Scientist: Which surface does this nanobody cover on its target, a WYL domain-containing protein from Myxococcota?

Target: MSRADRLMDLVDVPRVREGAGAPPPELLRLFERAFTGGVGLGFAYVHREGHATMRRVEPHGLLVEPPVWYVVARDVDKGEPRTFRMDRIARPRLLPEVQFRPDPALVDAQLPDRERWRPLTAP

Starting nanobody: EVQLQASGGGLVQAGGSLRLSCAASRSIADAIRSGWYRQAPGKQRELVASIANSGSTKYPDSVKGRFAISRDNAENTVYLQMNSLKPEDTAVYYCNTLIDGSRLFWGQGTQVTVSS

Co-folded model of the target and the binder:
């Protein structure tokens, strides 16, 4: 398995930006702040058909499958894990009213085909 | 909600082949990853094959070269071609699909039994 498929270097923004197809730097900075600060992330999620839904999430991890990047999260309103393409996220913002601790088991449950992963840890 | 229907299991002699199908109730064109897993009695469920939206595939060494996963978006179906089957491949096989903007969905199992 290539190190390029690793999922978990989420707090190193310069390293993450070196990947092809990286999401906008602003989105990555907001993700990093939400993850390390243990606060939620809100955004409009634009589906393939073009319609948008409003999402409030706990961002628990990041999946990098070049050229596509995904946020692995818990949807606050539905109370269950969801995984979102970062190129479909619009108008992201921090949600300080949502507080959480990153949970590696949530990421594992969404990505059970990972053989060798390291849990994300907040710096 | 996505419902997954796994099928194609059965009894086969060692050295034989089977093709499993995992039909989805909705489009899988945007599926992030789809996969096949198996569980033998008394063992943990293990990955057999996975395929990413990009088409990139993953196999454990125990099946590499014998099994092939594929996806047909027009039919909303993920396939597992199993060749050169061994008694050790006997297990219940399960499929899953991680849907974009949604959660991981699992199908029910299909039994594969490989006799000597």

Colleague: Strands bearing arginines and aromatic residues, their neighbouring loops, and a stretch near the C-terminus. All structures and effects here come from predictions and may not match real binding. Numbering is sequential along each chain. Swapped residues are the nanobody's, and their partners are the target's.

Scientist: The first trial makes Asn53→Tyr in CDR2 and Leu98→Gln in CDR3. Asn53 grazes Tyr70, and Leu98 rests on Thr83. What happens?

Colleague: Predicted binding is about unchanged, so the start remains the incumbent. Tyr53 packs on Val68 and Gln98 hydrogen-bonds to Thr83 and Gln110, but other CDR3 bonds disappear, perhaps cancelling the gain.

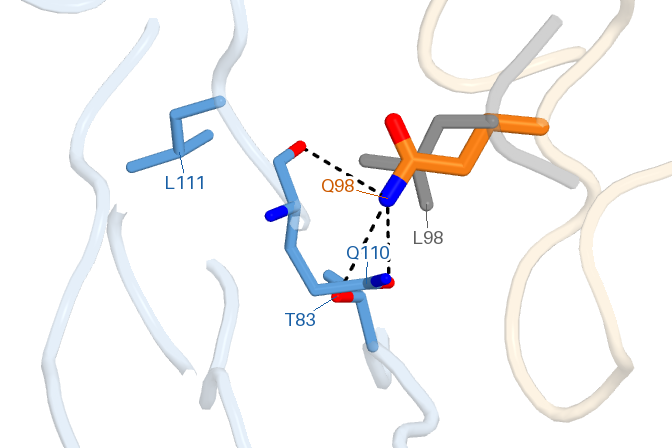
Leu98→Gln beside Thr83, Gln110 and Leu111, with the old side chain gray, the new one orange and target residues blue. Dashes in these pictures mark polar contacts in a single prediction; the text goes by what most predictions agree on, which may be fewer bonds.

Scientist: What about Lys58→Tyr in CDR2 with Gly101→Asp in CDR3? Lys58 bonds to Asp113's backbone, and Gly101's backbone to Arg55 and Thr83.

Colleague: This is expected to be a stronger binder and becomes the incumbent. Tyr58 lies against Arg116. Asp101 keeps the Thr83 bond, packs on Tyr45 and Phe84, and forms salt bridges with Arg55 and Arg82. An acid plausibly suits those two positive charges, though either swap could contribute.

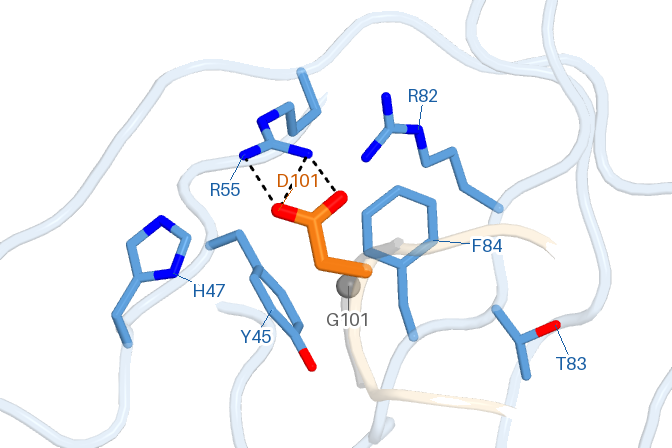
Gly101→Asp among Tyr45, Arg55, Arg82 and Phe84.

Scientist: Next, Ser54→Gly and Tyr58→Phe in CDR2. Ser54 has no steady partner, while Tyr58 touches Arg116.

Colleague: It is about as likely to bind, by the model, and the incumbent stays. Gly54 also lacks a partner, and Phe58 still packs on Arg116, suggesting the hydroxyl is dispensable.

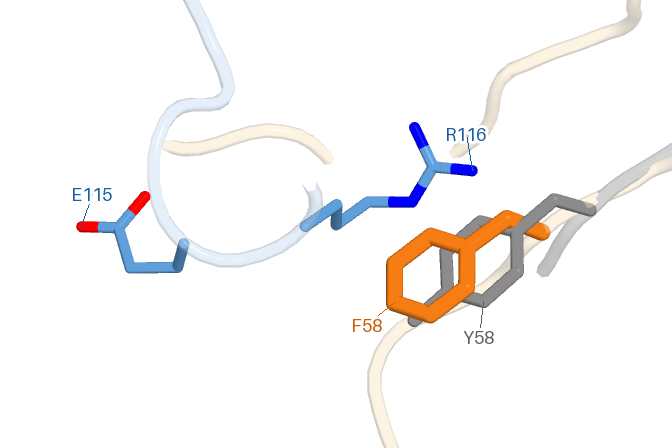
Tyr58→Phe near Glu115 and Arg116.

Scientist: And Ala29→Leu and Arg33→Ser in CDR1, with Asp101→Thr and Leu104→Tyr in CDR3? Ala29 brushes Arg48, Arg33 pairs with Glu65, Asp101 holds two arginines, and Leu104 meets Gln110 and Pro112.

Colleague: That variant is expected to be a far weaker binder, with no reliable placement on the target. Removing the charges behind three salt bridges may be responsible.

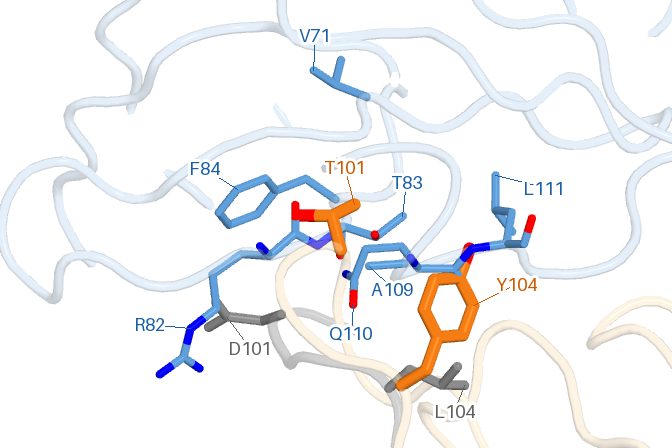
Asp101→Thr and Leu104→Tyr, overlaid on the earlier pose, with Arg82, Thr83, Phe84 and Gln110.

Scientist: Suppose we make Arg33→Lys, Tyr58→Lys, Ile99→Leu and Ser102→Gly. The old residues touch Glu65 and Trp117, Arg116, Thr83 faintly, and Gln110, respectively.

Colleague: By the model, it is far less likely to bind, and its position is uncertain. Lys58 gives up ring packing and Gly102 may loosen CDR3, but neither is tested alone.

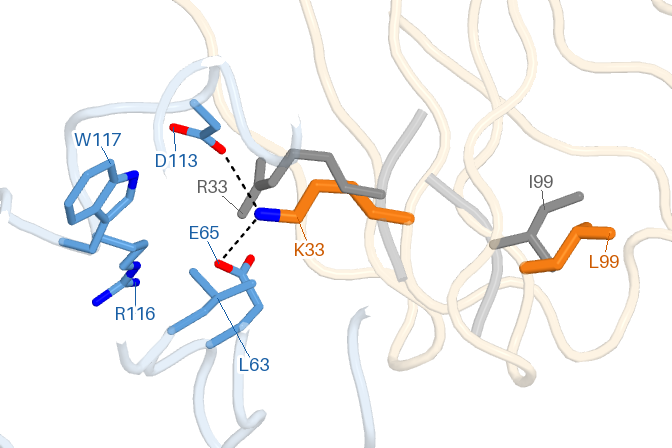
Arg33→Lys and Ile99→Leu, with Glu65, Asp113, Arg116 and Trp117.

Scientist: How about Ser50→Asp in CDR2 and Asp101→Phe? Ser50 skims Arg116, and Asp101 bridges Arg55 and Arg82.

Colleague: A much weaker binder is expected, without a convincing pose. Phenylalanine is bulky and cannot pair with those arginines, which may explain it.

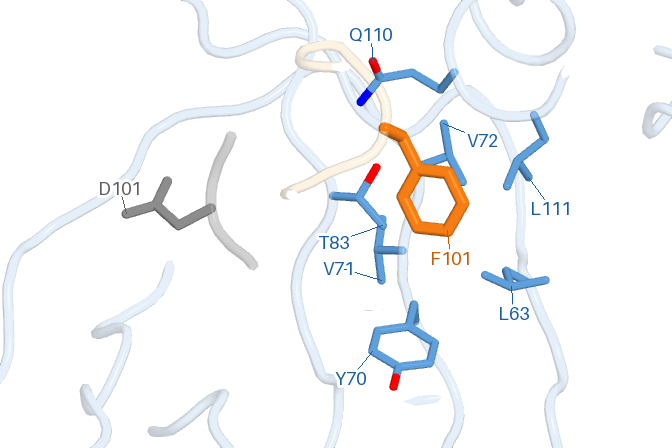
Asp101→Phe, overlaid on the earlier pose, with Tyr70, Val71, Val72 and Thr83.

Scientist: Then Asn53→Asp and Leu98→Ser? Asn53 lightly touches Tyr70 and Arg85, and Leu98 sits on Thr83.

Colleague: The pair is far less likely to bind, by the model, and no dependable complex emerges. Serine probably leaves a gap, and an acid may sit poorly near the target's hydrophobic Val68.

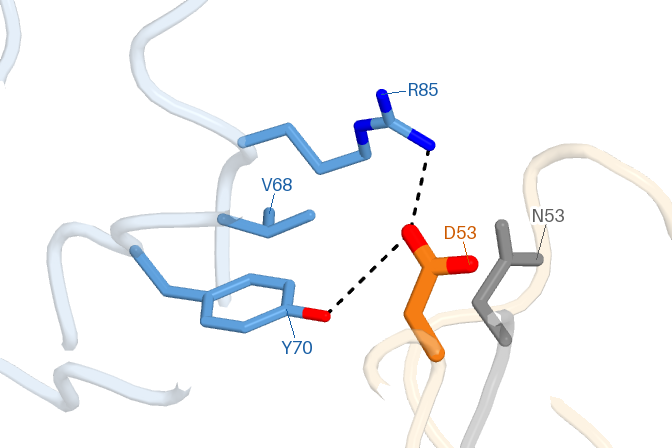
Asn53→Asp near Val68, Tyr70 and Arg85.

Scientist: Now Asn53→Tyr with Ser102→Glu. Asn53 has those same light contacts, and Ser102's backbone bonds to Gln110.

Colleague: We get a new incumbent, expected to be a stronger binder. Tyr53 covers Val68 and Arg85, while Glu102 keeps the backbone bond. Ring packing or extra negative charge near this basic surface may help, though Tyr53 brought no net gain alongside Gln98.

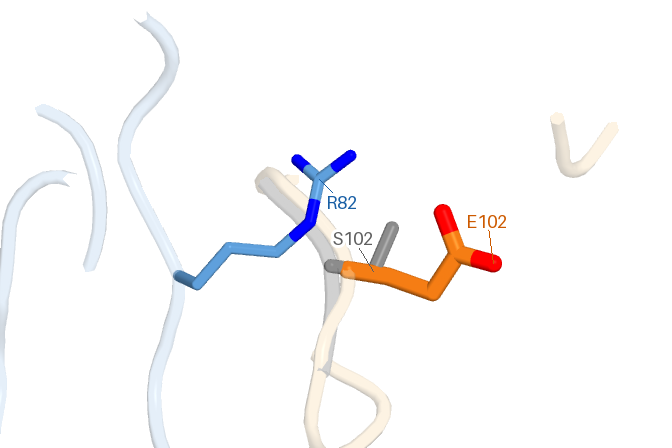
Ser102→Glu beside Arg82.

Scientist: Consider Asp30→Trp in CDR1, plus Tyr53→Asp, Leu98→His and Leu104→Ser. Asp30 pairs with Arg48 and Arg88, Tyr53 covers Val68 and Arg85, and both leucines touch Gln110.

Colleague: The prediction is a far weaker binder that cannot be placed with confidence. Losing an acid and three packing side chains together is probably too much.

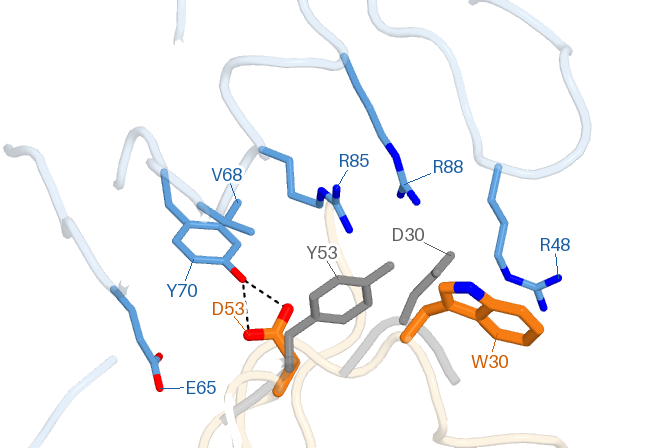
Tyr53→Asp and Asp30→Trp with Arg48, Val68, Arg85 and Arg88.

Scientist: What of Arg33→Ser, Ala52→His, Asp101→Val and Arg103→Lys? Arg33 lies near the like-charged Arg116, CDR2's Ala52 touches Glu65, Asp101 holds its arginines, and Arg103 grazes Glu80 and its neighbours.

Colleague: Binding is much less likely, by the model. Ser33 has no steady partner, while His52 and Lys103 keep the old contacts. Val101 retains the packing and backbone bonds but neither salt bridge, which points toward the missing charge.

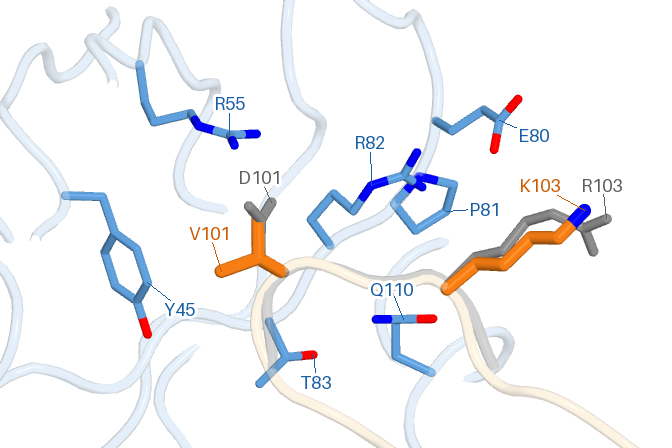
Asp101→Val and Arg103→Lys with Arg55, Glu80 and Arg82.

Scientist: And Tyr53→Ile, Tyr58→Asp, Asp101→Asn and Leu104→Pro? The tyrosines pack on Val68 and Arg116, Asp101 bridges Arg55 and Arg82, and Leu104's backbone bonds to Gln110.

Colleague: It is expected to be a much weaker binder, with no trustworthy pose. Two rings and a charge go, and proline cannot donate a backbone hydrogen bond, so there are several suspects.

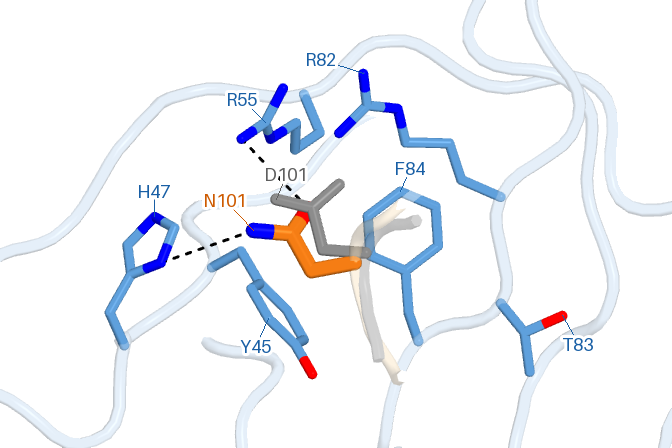
Asp101→Asn among Tyr45, Arg55, Arg82 and Phe84.

Scientist: Another trial combines Arg33→Lys, Ala52→Thr, Tyr53→Leu and Asp101→Asn. Beforehand, these sit by Arg116, Glu65, Val68 and the arginine pair, respectively.

Colleague: That one is less likely to bind, by the model. Lys33 gains a salt bridge to Asp113, but Thr52 and Leu53 make only glancing contact. Asn101 hydrogen-bonds to Arg55, probably a poor substitute for two salt bridges.

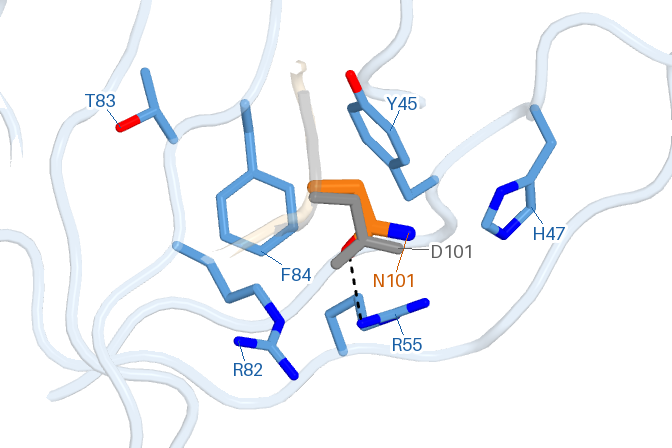
Asp101→Asn with His47, Arg55, Arg82 and Thr83.

Scientist: Take Ala52→Tyr, Ser54→Gly, Ile99→Leu and Arg103→Pro. Ala52 packs on Glu65, Ser54 brushes Pro66 and Pro67, Ile99 has no steady partner, and Arg103 skims Arg82 and its neighbours.

Colleague: This variant is more likely to bind, by the model, and takes over as incumbent. Tyr52 spans Leu63 and Glu65, while the other three make only faint contact. The nanobody's Arg33 and Tyr37 gain bonds to Pro112's backbone, and its Ser56 to Glu65. The larger ring may help, but credit cannot be assigned.

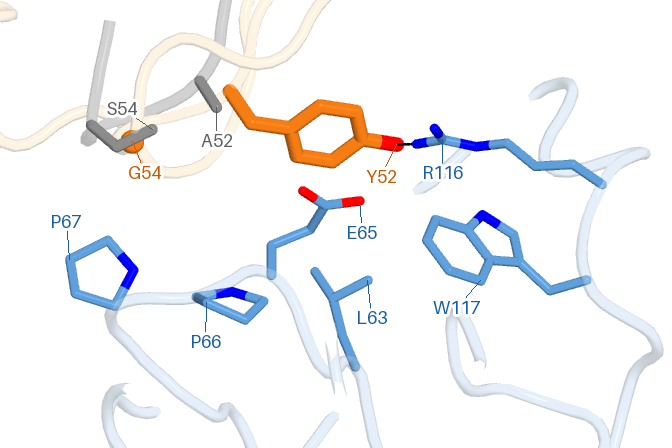
Ala52→Tyr and Ser54→Gly with Leu63, Glu65, Pro66 and Pro67.

Scientist: What follows from Asp30→Val and Tyr58→Met? Asp30 pairs with Arg48 and Arg88, and Tyr58 leans on Arg116.

Colleague: A weaker binder is expected. Met58 still packs, on Glu115 and Arg116, but Val30 merely grazes Arg48. The lost salt bridges are a likely cost.

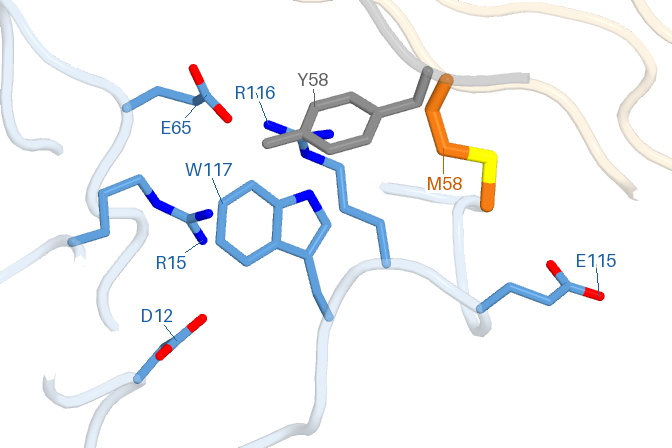
Tyr58→Met near Glu115, Arg116 and Trp117.

Scientist: And Tyr58→Arg with Leu104→Val? Tyr58 touches Arg116, while Leu104 bonds to Gln110 and packs on Pro112.

Colleague: The model makes this less likely to bind. Arg58 only brushes Glu65 and Asp113. Val104 packs on Gln110 but loses both earlier contacts. The grip on the C-terminal stretch probably loosens.

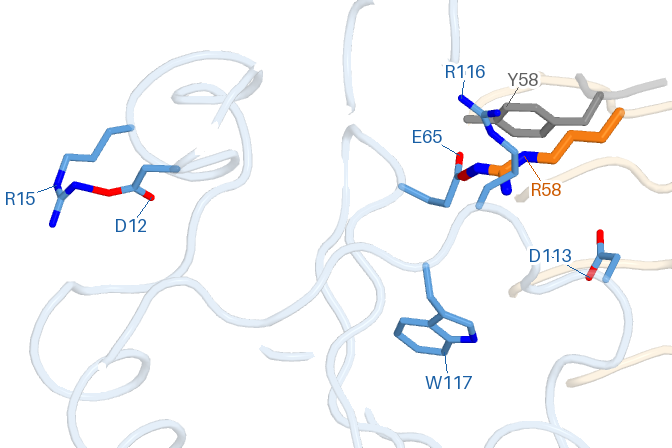
Tyr58→Arg near Glu65, Asp113 and Arg116.

Scientist: How do Tyr52→Glu, Tyr53→His, Leu98→Phe and Asp101→Tyr fare? Tyr52 covers Leu63 and Glu65, Tyr53 covers Pro67 and Val68, Leu98 meets Gln110 and Leu111, and Asp101 holds its arginines.

Colleague: Together they are expected to give a far weaker binder. Glu52 pairs with Arg116 but crowds the like-charged Glu65, and His53 makes little contact. Phe98 and Tyr101 pack widely, apparently without making up for the lost rings and salt bridges.

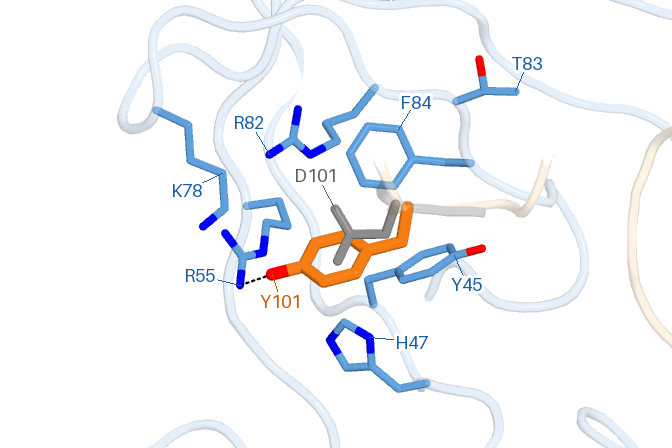
Asp101→Tyr among Tyr45, Arg55, Lys78 and Arg82.

Scientist: What about Asp30→Glu, Tyr52→Arg, Ser56→Arg and Leu98→Tyr? Asp30 pairs with Arg48 and Arg88, Tyr52 and Ser56 both meet Glu65, and Leu98 touches Gln110 and Leu111.

Colleague: By the model, it is far less likely to bind. Glu30 keeps both salt bridges, Tyr98 bonds to Thr83 and Gln110, and both new arginines pair with Glu65. However, they also approach Arg116, and the Leu63 and Leu111 packing is gone. Repulsion and poorer fit may outweigh the new bonds.

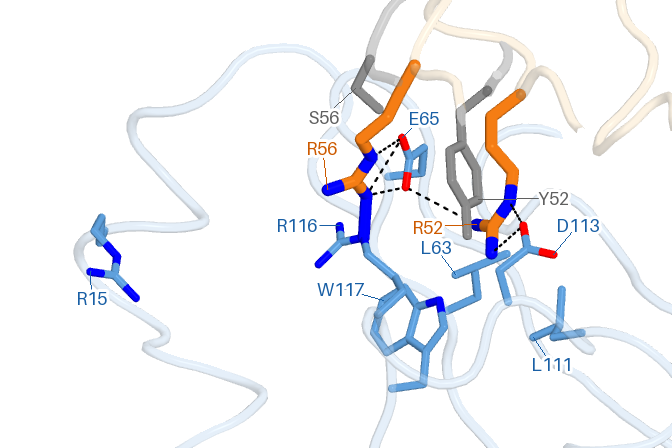
Tyr52→Arg and Ser56→Arg with Leu63, Glu65, Asp113 and Arg116.

Scientist: Which design leads overall?

Colleague: The incumbent carrying Ala52→Tyr, Asn53→Tyr, Ser54→Gly, Lys58→Tyr, Ile99→Leu, Gly101→Asp, Ser102→Glu and Arg103→Pro. It has a confident predicted interface and is expected to be a far stronger binder than the start.

Final nanobody: EVQLQASGGGLVQAGGSLRLSCAASRSIADAIRSGWYRQAPGKQRELVASIYYGGSTYYPDSVKGRFAISRDNAENTVYLQMNSLKPEDTAVYYCNTLLDDEPLFWGQGTQVTVSS

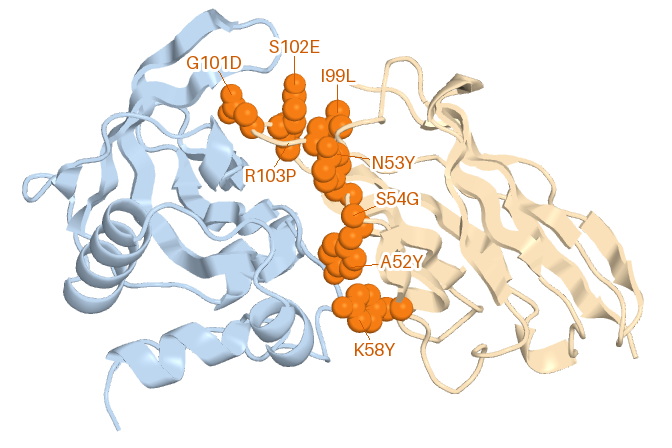
The final complex, with the target pale blue, the nanobody pale orange and changed side chains as orange spheres.

Scientist: So what does this target want?

Colleague: The predictions favor acids facing its arginines: the nanobody's Asp101 against Arg55 and Arg82, Asp30 against Arg48 and Arg88, and Asp100 against Arg88. They favor aromatic rings at binder positions 52, 53 and 58, covering the target's Leu63, Val68 and Arg116. Leucines at 98 and 104 suit the stretch from Gln110 to Pro112, and CDR3's backbone should stay bonded to Thr83 and Gln110.

They disfavor a neutral residue at 101, an acid at 53, and charged replacements for the rings near Glu65 and Arg116, where opposite charges sit close together. Since the swaps come in groups, each preference is an inference.